The starting design is a 66-residue minibinder that lays its third helix, helped by its second helix and a loop, against a helical stretch of a bacterial nucleotidyltransferase domain-containing protein.

Target sequence: MDTRSIVDALRGYFESRPDGIVCAWLFGSVARGSARPDSDVDVAVLLDREPPETLEGSAAAMAGDVEAAIGRPVDLVVLNRAPVDLIHRVLRDGVLLVERDRNARVRFEVRARNEFFDLKPHLDRYRRAAERAHGRP

Starting binder: PDEEKIKIIIEEAKKLGIEVSEEEAKEILNLIRELGIDVESMSEEYFRKWLKMNLPLVYEMWKHNR

Folding the sequences together gives this model.
């Protein structure tokens, strides 16, 4: 099953099961076109609200539903509380599968990119500049 | 001031194939601030880099909300 066939199956699933997601991406080796035939299918979702329950329980249930729908092992992550590095990998490599709330998706992506962009390239430079310029208002 | 940032938005949008008026660029600048981005602390060079990366998304949101 090639990447296009996997994307089509995932899009079909997500179009028919909309509850509580803002959007979803395929990412990882399948999205990059570098997957082995036995690779897990990496899926990321952004939820429209954070439930009071653990995110791991919700992710596992959704992963099982997606696996049943596409007939392949699925590794599903929820981006709402994910580490910034994981979010960046999803946004860098990801193929958008479904979008239910464009404003929420764009807000999430912009904020995530800004946080990653500001932290990685500028953190040491910004701190050093502030240290050299001590005494500034 | 806003005038310089508005000019930069128009210039960077044009490089991306996006035509915006001064009034539209002003609205886009306001949307960027509403997203929590501290444009005031950015150098011009950093703001241009930020726009190169994010302006297509911000423009998409702005058009959606019109």
């Amino acid at each position: 099953m090639d990447t296009r066939s996997i994307v089509d199956a995932l899009r079909g699933y997500f179009e028919s099961r909309p509850d509580g997601i803002v959007c979803a991406w395929l990412f990882g080796s399948v999205a990059r076109g570098s997957a082995r035939p036995d690779s897990d299918v990496d899926v990321a979702v952004l939820l429209d609200r954070e439930p009071p329950e653990t995110l791991e329980g919700s992710a596992a249930a959704m992963a099982g539903d997606v696996e049943a729908a596409i007939g392949r092992p699925v590794d599903l992550v929820v981006l709402n509380r994910a580490p910034v590095d994981l979010i960046h990998r999803v946004l860098r490599d990801g193929v958008l599968l479904v979008e239910r709330d464009r404003n929420a998706r764009v807000r999430f992506e912009v904020r995530a990119r800004n946080e990653f962009f500001d932290l990685k390239p500028h953190l040491d430079r910004y701190r050093r500049a502030a240290e050299r310029a001590h005494g500034r208002p | 001031p806003d005038e310089e940032k508005i000019k930069i938005i128009i210039e960077e949008a044009k490089k991306l194939g996006i035509e915006v008026s001064e009034e539209e660029a002003k609205e886009i600048l306001n949307l960027i601030r509403e997203l929590g981005i501290d444009v005031e602390s950015m150098s011009e060079e950093y703001f241009r880099k930020w726009l190169k990366m994010n302006l297509p998304l911000v423009y998409e949101m702005w058009k959606h909300n019109r």

Every structure and verdict here comes from computed predictions of the interface, not from measurement.

Binder residues L35, I37, W50, L57 and M61 cover the target's V106 and V110, while binder Y46 and M53 rest on target F117. Binder Y46, W50 and N65 hydrogen-bond to target D118, N114 and N103 respectively, and binder E60 forms salt bridges with target R102 and R105. All mutations are in the binder.

With M42N, Y46G and M61A, the binder likely ranks below the starting design. Glycine removes the ring that met target F117, and alanine shortens the side chain covering target N103 and V106; M42 only grazed target N114. No reliable pose emerges to show which loss matters.

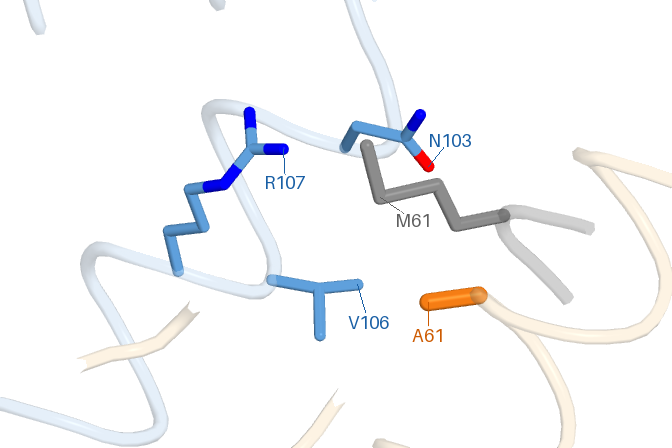
M61A beside target N103, V106 and R107, with the old side chain gray, the new one orange and target residues blue. Dashes in these pictures mark polar contacts in a single prediction; the text follows the consensus of the predictions, so the two can differ.

The Y46S, L57F and V58Y design is predicted to bind far worse than the start. Binder L57 sat on target V106 and V110, which V58 brushed. Two aromatic rings may crowd that patch, although the new arrangement is uncertain.

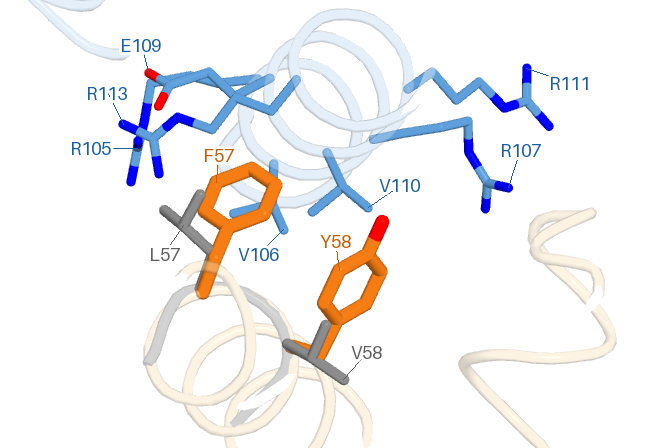
L57F and V58Y laid onto the earlier pose, near target V106, E109 and V110.

L35A with Y46F is expected to make the binder hold the target less well. Alanine has less reach toward target R107 and V110, and phenylalanine lacks the hydroxyl that bonded to target D118. Without a dependable pose, these remain possible causes.

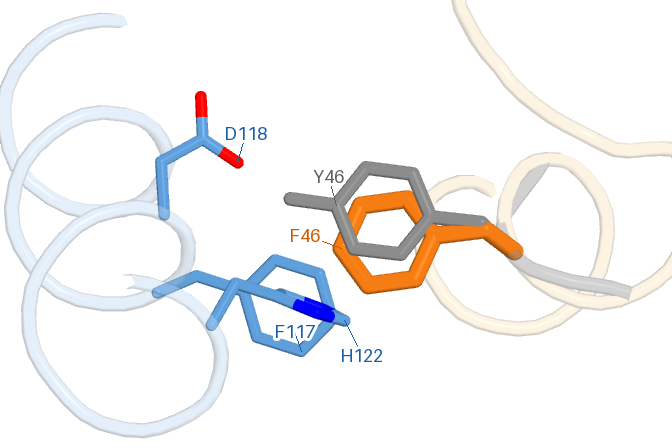
Y46F laid onto the earlier pose, near target F117, D118 and H122.

The computed outcome of M53F and E60Y is a loss of binding. A rigid ring replaces the flexible methionine on target F117, and tyrosine cannot reproduce the salt bridges to target R102 and R105. Where either ring settles is unresolved.

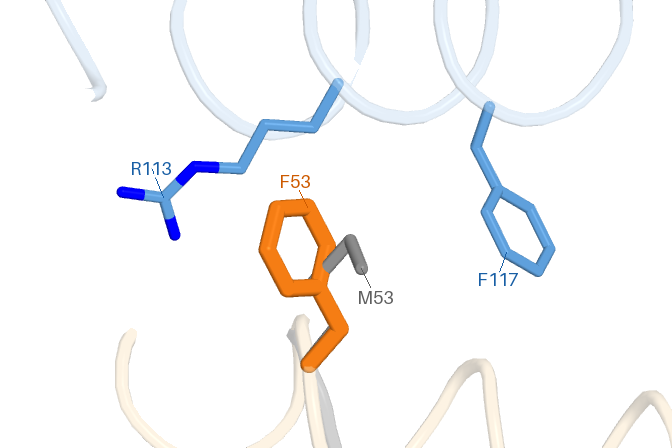
M53F laid onto the earlier pose, beside target R113 and F117.

With M53I and L57F, the binder likely falls below the start, and its placement is unclear. Both positions stay hydrophobic, so shape may be the difficulty: branched isoleucine beside target F117, or a broad ring against the target's valines.

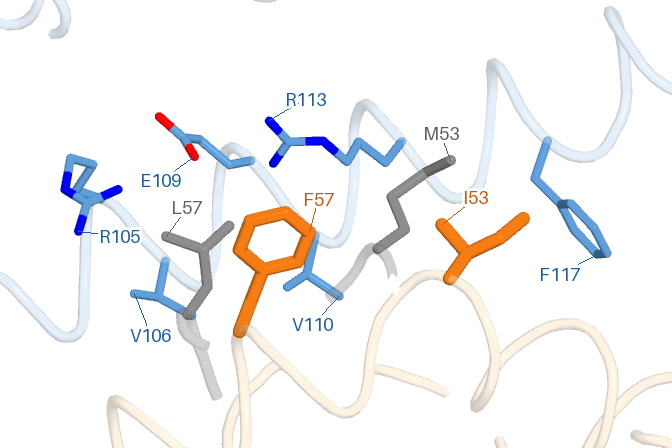
L57F and M53I with target V106, V110, R113 and F117.

The Y46F and M61F design is judged weaker in predicted binding. The hydroxyl that reached target D118 is gone, and a ring may fit target N103 and V106 less readily than methionine did. No trustworthy pose is available to check this.

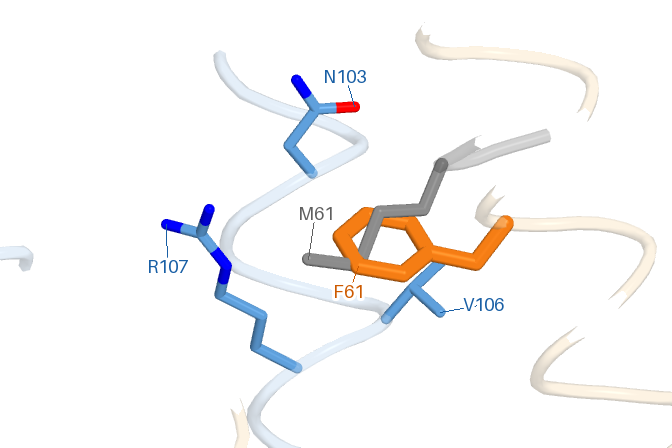
M61F beside target N103, V106 and R107.

Y46H with L57W is predicted to make binding far worse. Histidine changes the ring facing target F117, while tryptophan puts the largest side chain where leucine met target V106 and V110. Crowding is plausible, though the complex is poorly defined.

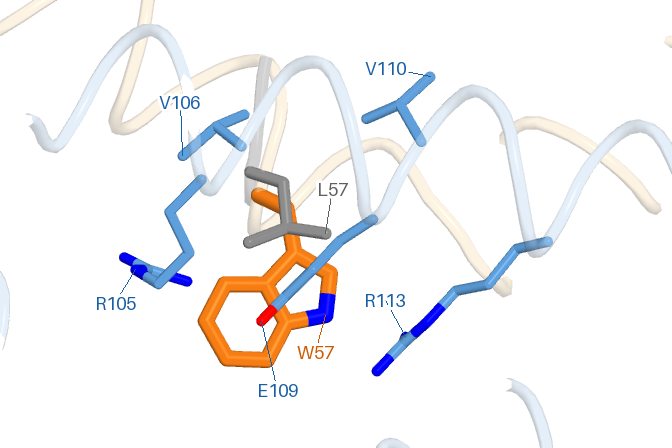
L57W among target V106, E109, V110 and R113.

The modelled outcome of L35Y and K49L is weaker binding, with no settled pose. Binder K49 only skimmed target F117, whereas L35 lay against target R107 and V110, where tyrosine may be too bulky.

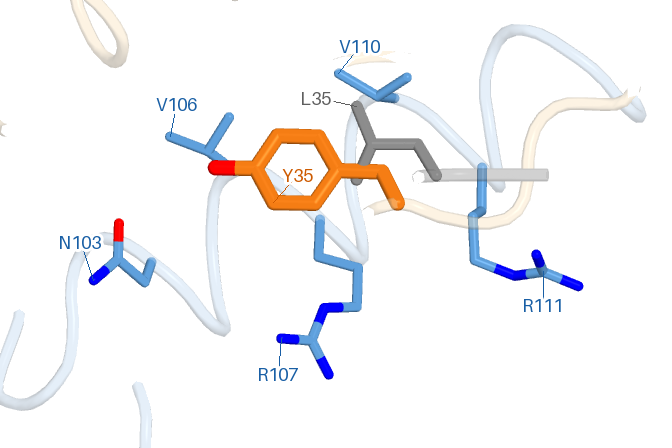
L35Y near target R107, V110 and R111.

With M53L and L57H, the binder likely ranks beneath the start. Leucine alters the shape offered to target F117, and histidine brings a polar ring to the target's valines. The pose is uncertain, but every ring tried at binder position 57 has accompanied a loss.

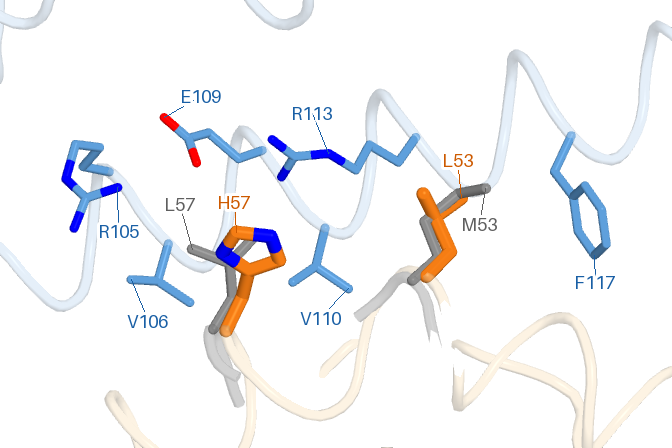
L57H and M53L with target V106, V110, R113 and F117.

The Y46V and K49L design is judged about equal to the start in predicted binding. Neither new side chain keeps a steady hold on the target, and binder E60 loses its salt bridge to target R102. The contacts of binder Y46 with target F117 and D118 therefore look dispensable, which cautions against blaming earlier losses on that position.

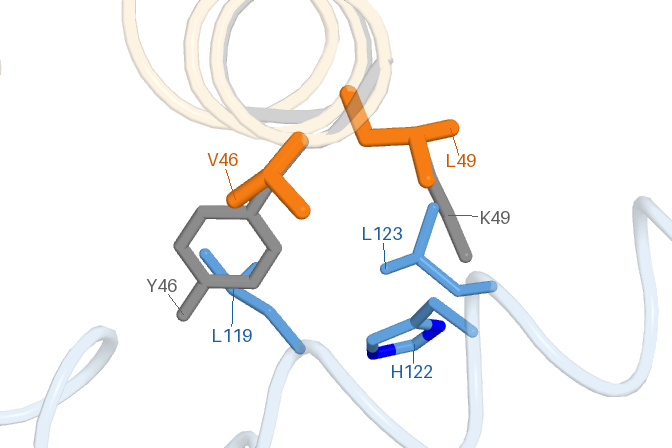
Y46V and K49L near target L119, H122 and L123, with the old binder laid onto the new pose.

K15E, E24N and P56K are expected to leave binding much as it was. None of these positions engages the target steadily, before or after. Binder Y46 loses its hydrogen bond to target D118, again at no apparent cost.

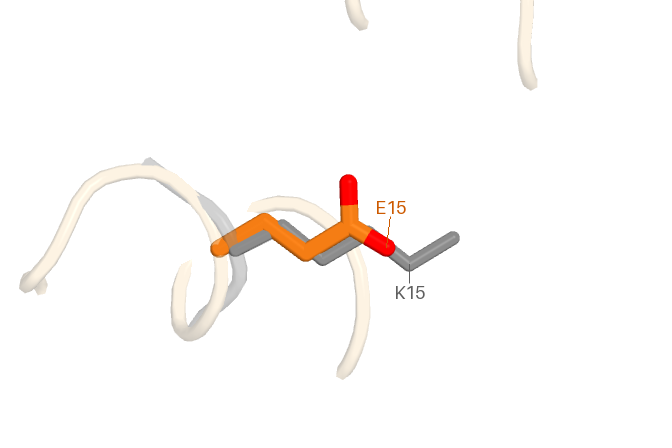
K15E, with the old binder laid onto the new pose and no target residue close enough to draw.

The computed outcome of Y46E and K49E is no real change in binding. Binder E46 merely grazes target F117, E49 makes no lasting contact, and M53 comes off F117. Added negative charge might compensate near this arginine-rich surface, but the contacts do not show it.

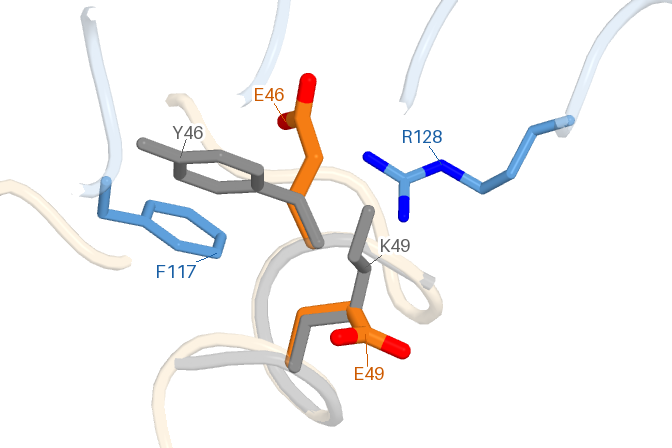
Y46E and K49E near target F117 and R128, with the old binder laid onto the new pose.

With A13L, Y46F and M61A, the binder likely ranks below the start and cannot be placed reliably. Binder A13 had no steady target contact, and the Y46 hydroxyl seems expendable. Suspicion falls on trimming M61 away from target N103 and V106, though that mutation is not isolated.

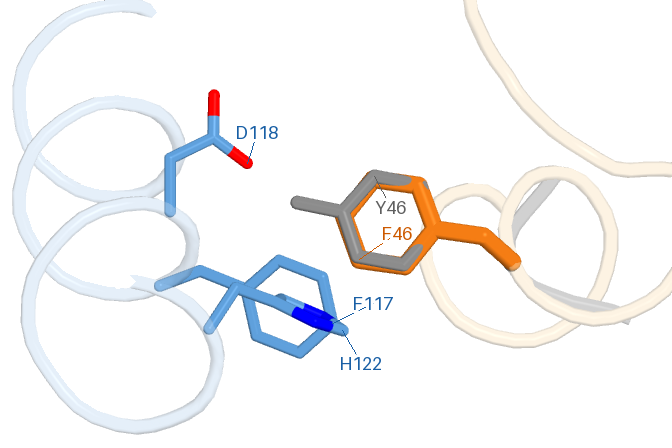
Y46F laid onto the earlier pose, beside target F117, D118 and H122.

The E34A and L35M design is predicted to bind about as well as the start. Methionine preserves the packing on target R107 and V110, while alanine gives up only faint contacts with target R107 and R111. The pose shifts, and hydrogen bonds to target R111, N114 and D118 disappear.

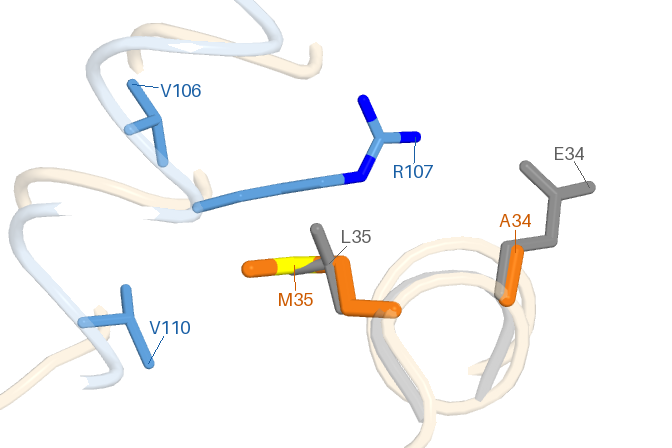
L35M and E34A near target V106, R107 and V110, with the old binder laid onto the new pose.

L35Y with V58L is expected to weaken binding. Both enlarge side chains near target V110, so overfilling is possible, although no firm pose confirms it. No mutation has been kept, and the start remains the best design so far.

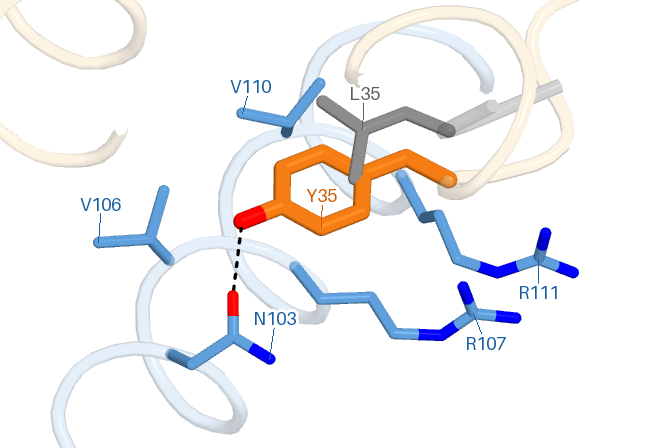
L35Y beside target V106, R107, V110 and R111.

The predicted outcome of I37Q and L57S is a gain in binding. Binder Q37 hydrogen-bonds to target N114, where isoleucine only packed. Binder S57 still touches target V106 and adds hydrogen bonds to target E109 and R113, suggesting that a small hydroxyl suits the charged rim of the valine patch. Binder N54 now meets target V110 as W50 leaves it, and the bonds to target R111 and D118 go. Neither mutation can be credited alone, and both are carried forward.

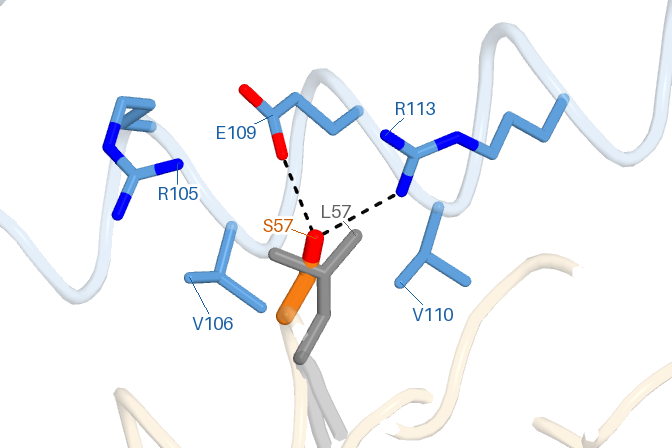
L57S among target V106, E109, V110 and R113.

With E24D, V39Y and P56K added, the binder likely ranks above the best design so far, and all three are kept. None contacts the target steadily, although binder M53 gains a backbone hydrogen bond with target R113. Any effect is presumably indirect.

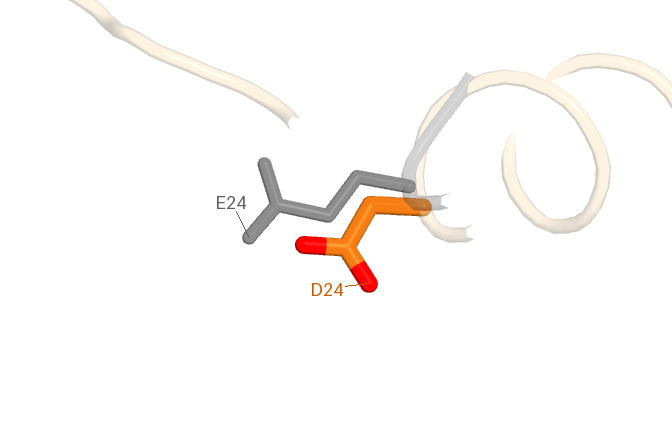
E24D, with no target residue close enough to draw.

The M53E and H64D design is judged far worse in predicted binding than the best design so far, and is dropped. Binder D64 gains a salt bridge to target R102, E53 still lies on target F117, and W50 returns to target V110. However, binder S57 loses its hydrogen bond to target R113, and E60 its backbone bond with target R102. Those losses, or the cost of pressing a carboxylate against a hydrophobic ring, may outweigh the new ion pair.

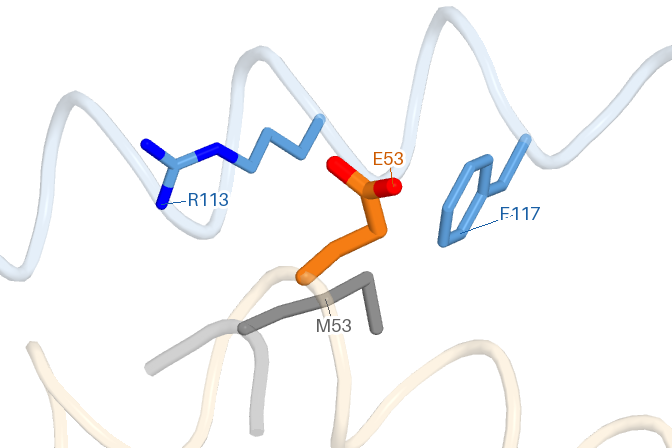
M53E beside target R113 and F117.

K15E with K63E is predicted to make the binder hold the target better, and both mutations are kept. Neither position makes a steady target contact, and the backbone bond between binder M53 and target R113 disappears, so contacts do not explain the gain. Replacing lysines with glutamates may improve long-range attraction to the target's arginines.

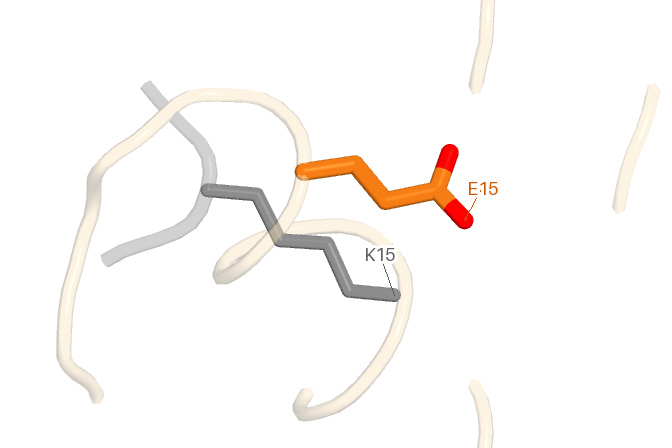
K15E, with no target residue near enough to show.

The best design overall carries K15E, E24D, I37Q, V39Y, P56K, L57S and K63E. It is predicted to bind far better than the start, with a confidently modelled interface.

Final binder: PDEEKIKIIIEEAKELGIEVSEEDAKEILNLIRELGQDYESMSEEYFRKWLKMNLKSVYEMWEHNR

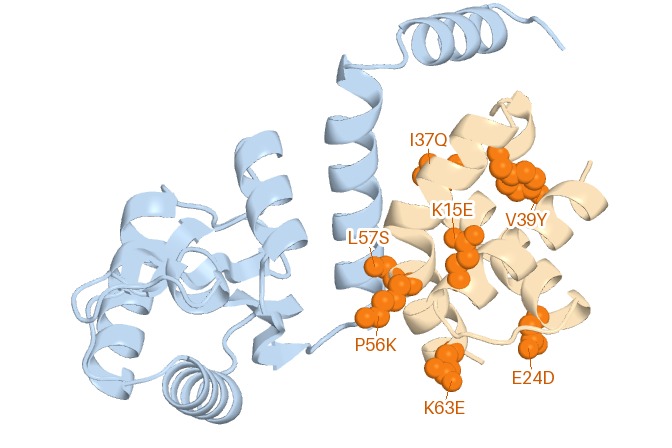
The whole final complex, with the target pale blue, the binder pale orange and side chains that differ from the start as orange spheres.

Against this target, the predictions favor modest hydrophobic packing bordered by hydrogen bonds. Flexible nonpolar side chains supply the packing: binder L35 on target R107, M53 on target R113 and F117, and M61 on target N103 and V106. A small polar residue at binder position 57 reaches target E109 and R113, with binder N54 also bonding to R113. Binder Q37 and W50 bond to target N114, and N65 to target N103. An acid at binder position 60 pairs with target R105, while binder H64 rests on target R102. Binder positions 46 and 49 appear more tolerant, and extra negative charge outside the contact surface may help.

The predictions disfavor designs with rings at binder positions 35 or 57, alanine at 35, or replacements for M53 or M61, notably the pairing of M53E with H64D. Because every mutation arrives alongside others, these preferences are inferences from combinations.